The target is 2-amino-4-hydroxy-6-hydroxymethyldihydropteridine pyrophosphokinase, a folate-biosynthesis enzyme from Bacteroidota. The site lies where its N-terminal tail runs beside two strands and neighbouring helices and loops, and the binder is a 64-residue helical miniprotein.

Target sequence: MSEIKSIWLLTGSNLGDRQACLERAARDIQVTIGRLVRASALYETEAWGVENQPDYYNQALEIWTALPPTEVLARLHEIEHNLGRVRQTRWGSRVIDIDLLFYAGEIVDTPELQVPHPRIQKRNFVLVPMAEIAPDLIHPIFKKTIKTLLEESDDPCKVRKARVPVFPGSDG

Starting binder: MEKANEKELELAQKMLELAKEGYSPEEAREKVEEYADKNPEFKKLPDYEGLMESLFKFIKRQLQ

The two are predicted to dock like this:
Amino acid sequence: MSEIKSIWLLTGSNLGDRQACLERAARDIQVTIGRLVRASALYETEAWGVENQPDYYNQALEIWTALPPTEVLARLHEIEHNLGRVRQTRWGSRVIDIDLLFYAGEIVDTPELQVPHPRIQKRNFVLVPMAEIAPDLIHPIFKKTIKTLLEESDDPCKVRKARVPVFPGSDG
Amino acid sequence: MEKANEKELELAQKMLELAKEGYSPEEAREKVEEYADKNPEFKKLPDYEGLMESLFKFIKRQLQ
Repeated sequence: MSEIKSIWLLTGSNLGDRQACLERAARDIQVTIGRLVRASALYETEAWGVENQPDYYNQALEIWTALPPTEVLARLHEIEHNLGRVRQTRWGSRVIDIDLLFYAGEIVDTPELQVPHPRIQKRNFVLVPMAEIAPDLIHPIFKKTIKTLLEESDDPCKVRKARVPVFPGSDG
Repeated sequence: MEKANEKELELAQKMLELAKEGYSPEEAREKVEEYADKNPEFKKLPDYEGLMESLFKFIKRQLQ
């Protein structure tokens, strides 16, 4: 294996107990992919004028890993499959999406793997939580920080911190 | 805080490097603890013993 690197993931859920789904995904990520270094707050994206679609919760995560990008992607897919397989049972499983946003400063563009994840610069539901935990991270293609990409964004999508219960001593 | 993360990463990276050189994860942890003993700034990290345990678990998982 190689050097330990920082990677950034986006988790998302729009069904059922969204907070519990994101918490489960973060635990599975730590078991199979790497050490959690930072997590953003949970953010809610409004479902604009659409049919009764539930809002997404999204969370950005910074992870340390020694795994190569293709292995990270494979393990992300396994986590999504396992959590989605539970949702696909008639007993009410939950849906989770996990995207690999950045793998250190690397650029990979193959049919199987695209990092940085495409269209980050156009999506406030990515930029807002990422700006909380990594405002100075430089997008290796656009050569701009996450903070600058968010400032320049013309995405009309409204993103706000989700109001979730916290326990004493949990300031995050 | 960022200095604490840099020190954590330094310990984690040394542990990984030792394991890649052929030491067992347990031996690598012992050697990293010896390394950290020679540098008092590591002992200033919050909950140093808990940190070393969590890094050990992380590295073991990465090697599997």

Every structure and outcome here is computed, and none is measured in an assay. Each trial makes one or more swaps in the incumbent, the best binder so far.

## Trial 1: Position 16

Compared with the incumbent, does Leu16→Val improve binding? No, predicted binding declines sharply. Leu16, on the binder's first helix, rests against target Ser2 and Ile4, while the variant cannot be placed reliably. Valine is shorter and less suited to helices, so it may fail to reach the tail.

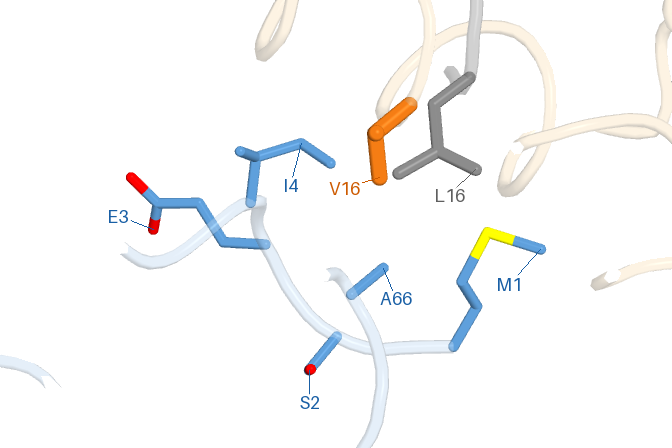
Leu16→Val near target Ser2 and Ile4, with the old side chain gray, the new one orange and target residues blue. In every panel, a dashed line is a polar contact in that particular model; the text follows the consensus of the predictions, so the two can differ.

## Trial 2: Position 12

How does Ala12→Arg alter recognition of the target? Predicted recognition worsens greatly. Ala12, in helix 1, only grazes target Ile4, and with arginine no dependable complex emerges. A long, charged side chain probably finds no room beside this hydrophobic residue.

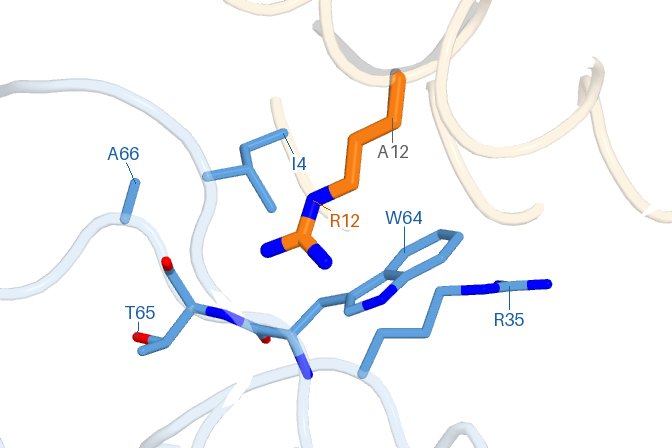
Ala12→Arg laid onto the earlier pose, near target Ile4, Arg35 and Trp64.

## Trial 3: Positions 9 and 55

Would Leu9→His + Leu55→Phe be preferred over the incumbent? No, the incumbent is predicted to bind far better. Leu9 in helix 1 lies against target Ile4 and Trp64, and Leu55 in helix 4 against target Arg35. The variant's placement is uncertain; either rigid ring could fit poorly where a leucine sat.

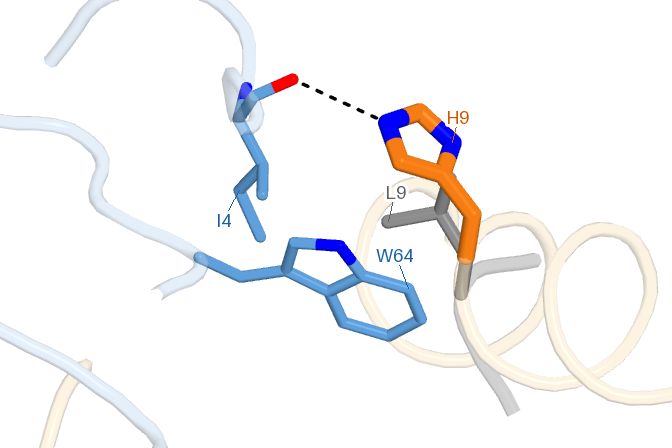
Leu9→His beside target Ile4 and Trp64.

## Trial 4: Positions 5 and 17

Does Asn5→Glu + Glu17→Asn improve on the incumbent? Yes, predicted binding improves, and both helix 1 swaps are kept. Asn5 merely brushes target Val37 and Trp64, whereas Glu5 forms a salt bridge with target Arg38. Position 17 goes from no steady contact to a light touch on target Ser2. The charge pair is the likelier cause, though neither swap is tested alone.

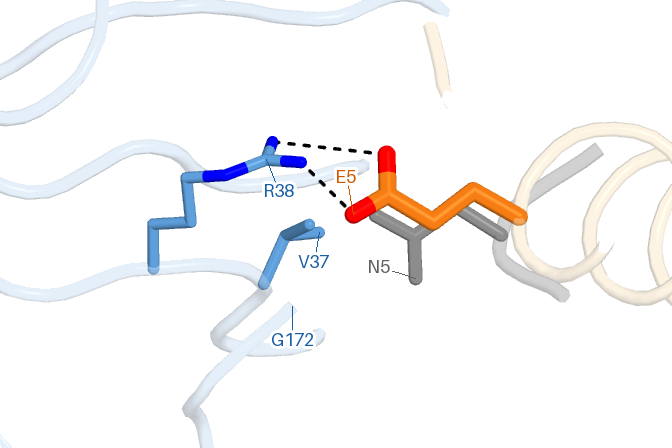
Asn5→Glu near target Val37 and Arg38.

## Trial 5: Positions 13 and 62

What does Gln13→Leu + Gln62→Asn do to recognition? Modelled recognition becomes much worse. Gln13 in helix 1 hydrogen-bonds to the backbone of target Ser2 and Ile4. Gln62 in helix 4 bonds to target Thr65 and the backbone of target Ile33 and Ala66. The variant has no trustworthy pose, perhaps because leucine's side chain cannot hydrogen-bond and asparagine's amide falls short.

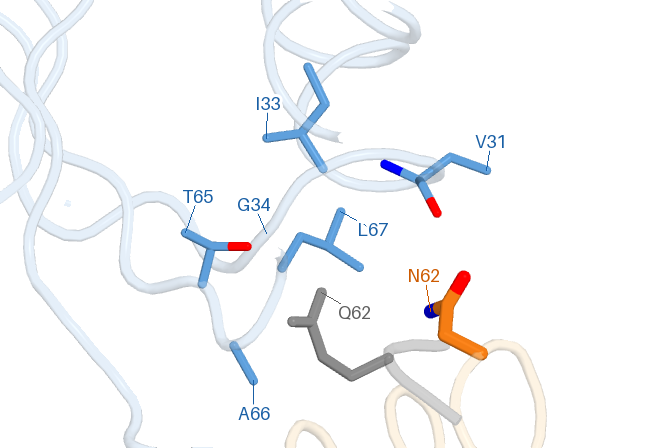
Gln62→Asn laid onto the earlier pose, near target Ile33, Thr65 and Ala66.

## Trial 6: Position 2

Is Glu2→Ser preferable to the incumbent? Yes, it is predicted to bind better and is carried forward. Glu2, in the binder's opening loop, skims target Arg38, while serine makes no lasting contact. The contacts do not explain this gain.

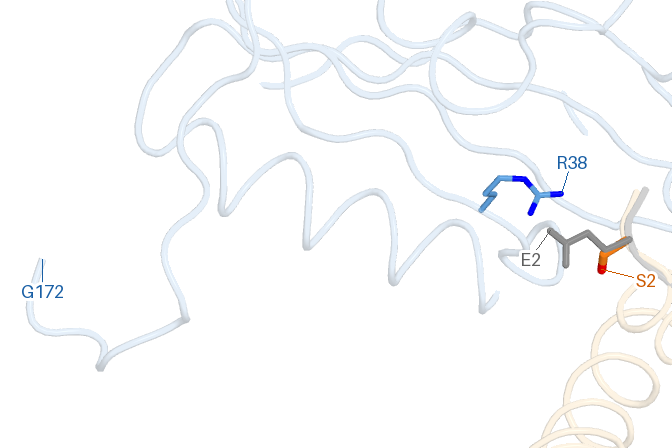
Glu2→Ser near target Arg38 and Gly172.

## Trial 7: Position 9

Does Leu9→Lys bring better binding? No, predicted binding is on a par, so Leu9 stays. Lysine keeps the packing against target Ile4 and Trp64 and adds a hydrogen bond to the Ile4 backbone; binder Gln13 also gains packing there. Lysine's long hydrocarbon stem can apparently stand in for leucine.

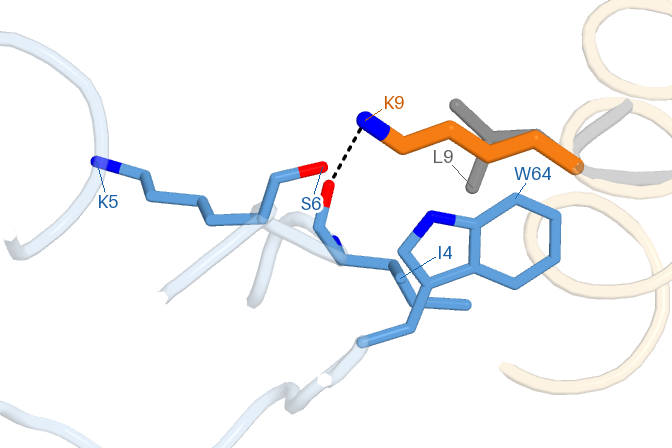
Leu9→Lys beside target Ile4 and Trp64.

## Trial 8: Positions 20 and 25

How does Lys20→Gln + Pro25→Leu affect recognition? Predicted recognition improves, and both swaps join the incumbent. Lys20 in helix 1 simply leans on target Ser2, whereas glutamine hydrogen-bonds to both its side chain and its backbone. Position 25, in helix 2, has no steady target contact either way. The new bonds plausibly help, but leucine could contribute through the binder's fold.

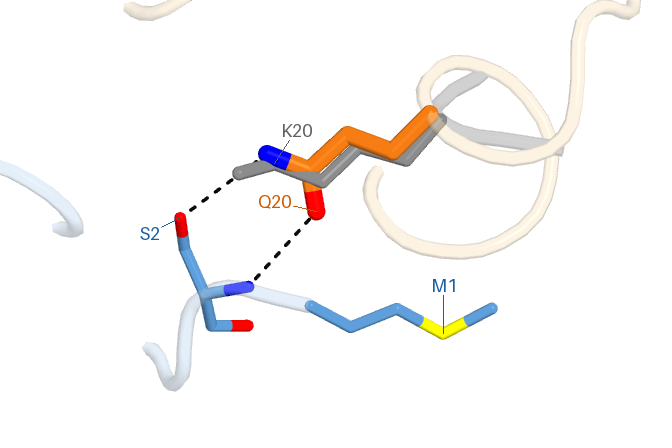
Lys20→Gln beside target Met1 and Ser2.

## Trial 9: Positions 20 and 62

Would Gln20→Lys + Gln62→Lys engage the target better? No, the incumbent is computed to bind far better. The swaps remove the amides that bond to target Ser2 and to target Ile33, Thr65 and Ala66, and no reliable pose remains. Earlier incumbents tolerate Lys20, so suspicion falls mainly on Lys62, which can donate hydrogen bonds but cannot accept them.

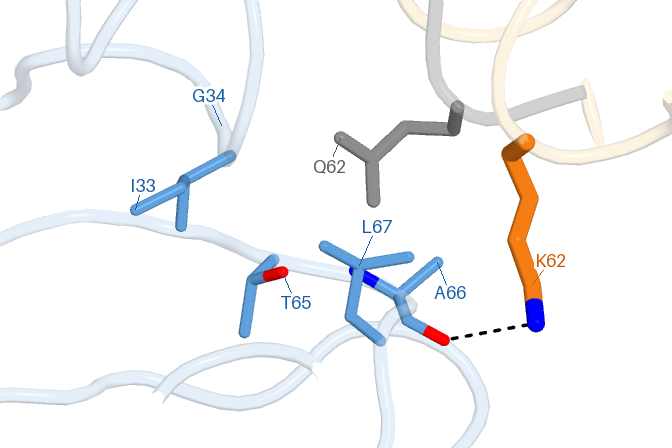
Gln62→Lys near target Ile33, Thr65 and Ala66.

## Trial 10: Positions 9 and 54

Is binding improved by Leu9→Gly + Ser54→Glu? No, predicted binding falls steeply. Glycine loses target Ile4 and hardly reaches target Trp64. In helix 4, Glu54 replaces serine's hydrogen bond to target Arg35 with a salt bridge. Lost packing and a floppier helix may outweigh that charge pair, whose own effect is unknown.

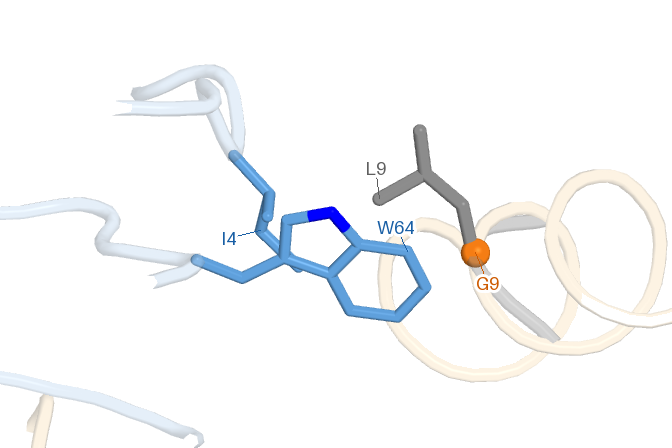
Leu9→Gly beside target Ile4 and Trp64.

## Trial 11: Positions 5 and 59

How does recognition respond to Glu5→Tyr + Ile59→Phe? It is predicted to worsen greatly, with no well-defined complex. Tyrosine lacks the charge that pairs Glu5 with target Arg38. Ile59, in helix 4, only grazes target Ile4, and a larger ring might crowd that spot.

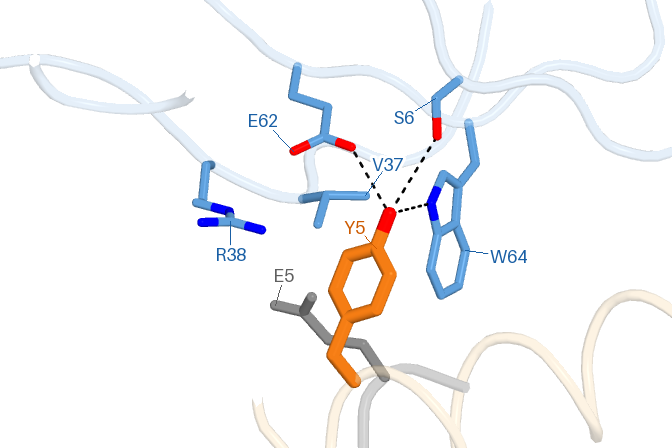
Glu5→Tyr near target Val37, Arg38 and Trp64.

## Trial 12: Positions 5 and 62

Would Glu5→Thr + Gln62→Met be favored over the incumbent? No, the incumbent's predicted binding is much better. Thr5 rests on target Trp64 instead of pairing with target Arg38. Met62 lies against target Thr65 and Ala66 but makes none of glutamine's hydrogen bonds. Packing seems a poor substitute for polar contacts at one or both positions.

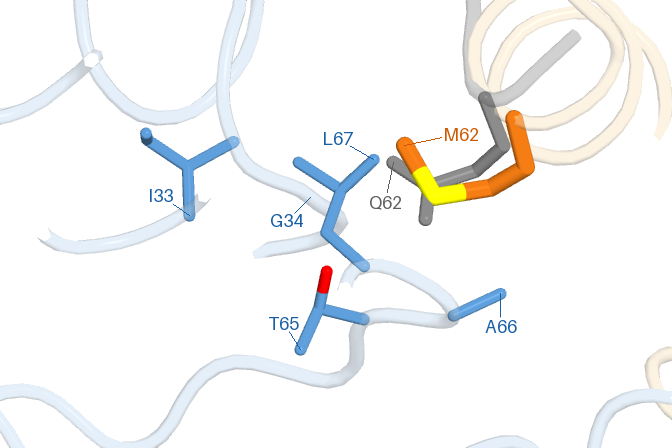
Gln62→Met near target Ile33, Thr65 and Ala66.

## Trial 13: Position 51

Does Leu51→Pro improve binding? No, predicted binding declines. Leu51 touches target Arg35 only lightly, and proline loses even that. Because proline lacks a backbone NH, it may also distort helix 4, which carries several interface residues.

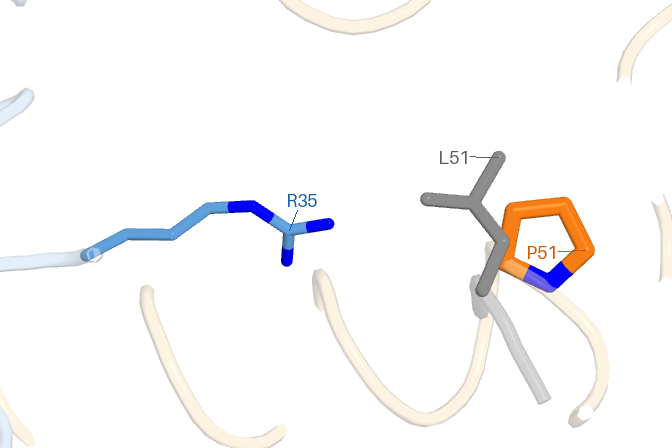
Leu51→Pro near target Arg35.

## Trial 14: Positions 12 and 54

How does Ala12→Phe + Ser54→Val change recognition? Modelled recognition is far worse, and the binder's placement becomes uncertain. Valine cannot make serine's hydrogen bond to target Arg35. Phenylalanine, like arginine earlier, puts bulk where alanine just meets target Ile4, again suggesting tight space.

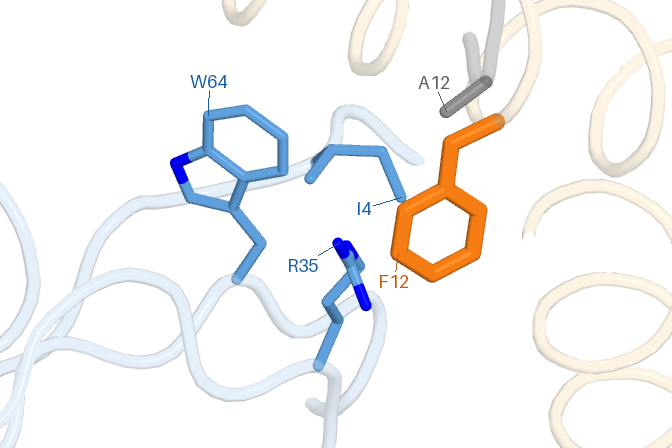
Ala12→Phe near target Ile4, Arg35 and Trp64.

## Trial 15: Positions 13 and 58

Is Gln13→His + Phe58→Trp the better choice? No, the incumbent is expected to bind far better. Histidine keeps the packing and backbone bond at target Ile4 but loses the bond to target Ser2. Trp58, in helix 4, meets the same target residues as phenylalanine: Ile4, Gly34, Arg35 and Trp64. Binder Glu5 also gains packing on target Trp64. Such modest changes hardly explain so large a drop, though the bigger ring may strain the fit.

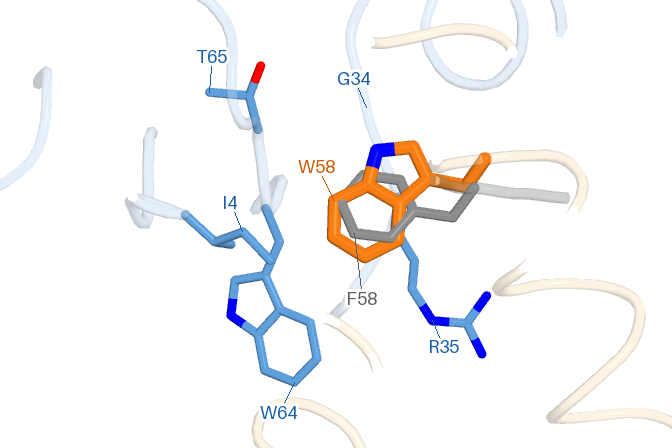
Phe58→Trp among target Ile4, Gly34, Arg35 and Trp64.

## Trial 16: Positions 1 and 13

Does Met1→Glu + Gln13→Phe bind better than the incumbent? No, predicted binding drops sharply, leaving no credible pose. Binder Met1, in the opening loop, only brushes target Trp64. The likelier loss is Gln13, since phenylalanine cannot replace its bonds to the backbone of target Ser2 and Ile4.

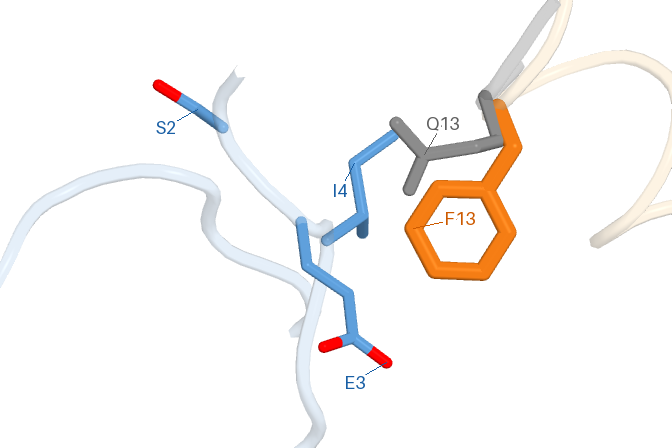
Gln13→Phe laid onto the earlier pose, near target Ser2, Glu3 and Ile4.

## Trial 17: Positions 5 and 55

What happens to recognition with Glu5→Asn + Leu55→Met? It is predicted to worsen greatly. Restoring Asn5 trades the salt bridge to target Arg38 for faint contact with target Val37 and Trp64. Methionine only skims target Arg35, where leucine packs. Both losses may contribute.

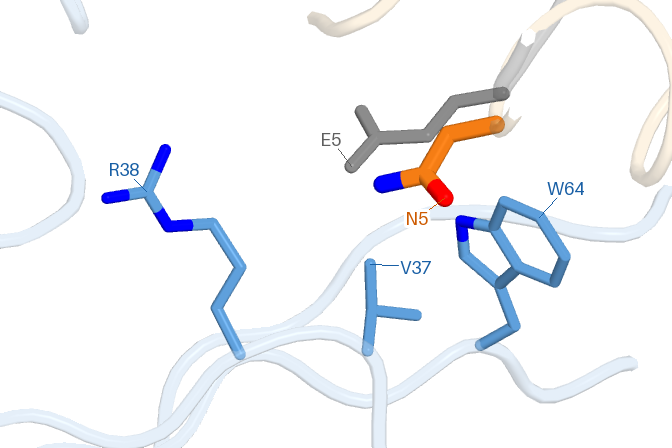
Glu5→Asn near target Val37, Arg38 and Trp64.

## Trial 18: Positions 5 and 9

Would Glu5→Gly + Leu9→Val be preferred? No, the incumbent is predicted to bind much better. Gly5 gives up the salt bridge to target Arg38 and scarcely touches target Trp64, while Val9 still packs against target Ile4 and Trp64. The missing charge is a likely cause, and both new residues may weaken helix 1.

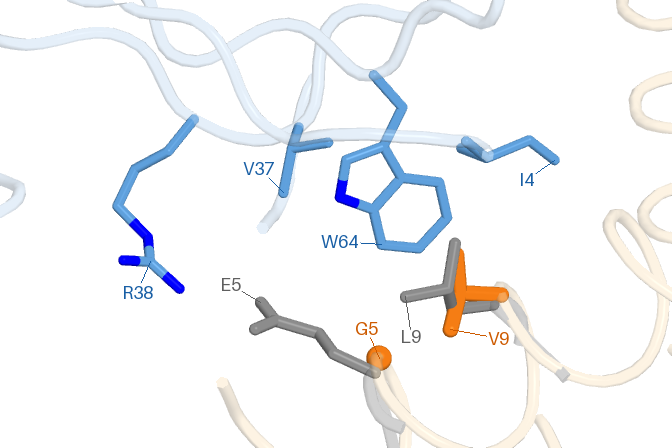
Leu9→Val + Glu5→Gly near target Ile4, Arg38 and Trp64.

## The resulting binder

The best design is the one from trial 8, carrying Glu2→Ser + Asn5→Glu + Glu17→Asn + Lys20→Gln + Pro25→Leu. It is predicted to bind far better than the start, with a confidently modelled interface in which binder Asn17 and Glu21 also rest against target Met1.

Final binder: MSKAEEKELELAQKMLNLAQEGYSLEEAREKVEEYADKNPEFKKLPDYEGLMESLFKFIKRQLQ

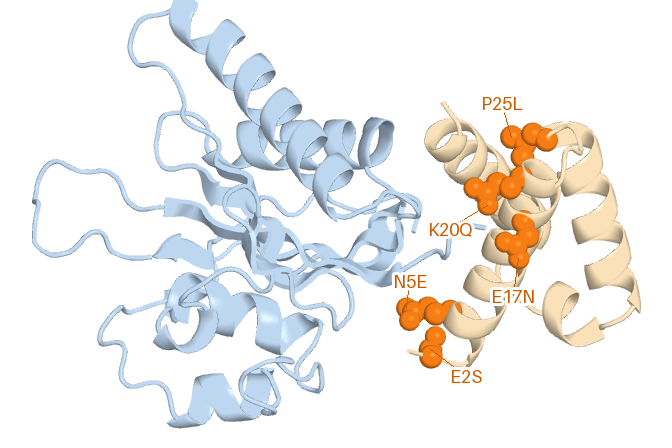
The final complex, with the target pale blue, the binder pale orange and side chains that differ from the start as orange spheres.

## What this target wants

The predictions favor hydrophobic packing around target Ile4 and Trp64, supplied by binder Leu9, Leu16 and Phe58, with Glu8 also against target Trp64. Position 9 accepts lysine's long stem too, while position 12 seems best kept small.

Around this patch, they favor glutamines at binder positions 13 and 20 to hydrogen-bond with the target's tail, and at 62 to reach target Ile33, Thr65 and Ala66. They also favor binder Glu5 opposite target Arg38, and Ser54 and Leu55 against target Arg35. Most of these preferences rest on paired swaps, so individual contributions remain uncertain.

The predictions argue against bulk at binder position 12, shortening Leu16, proline at 51, and giving up the glutamine amides or the charge at 5.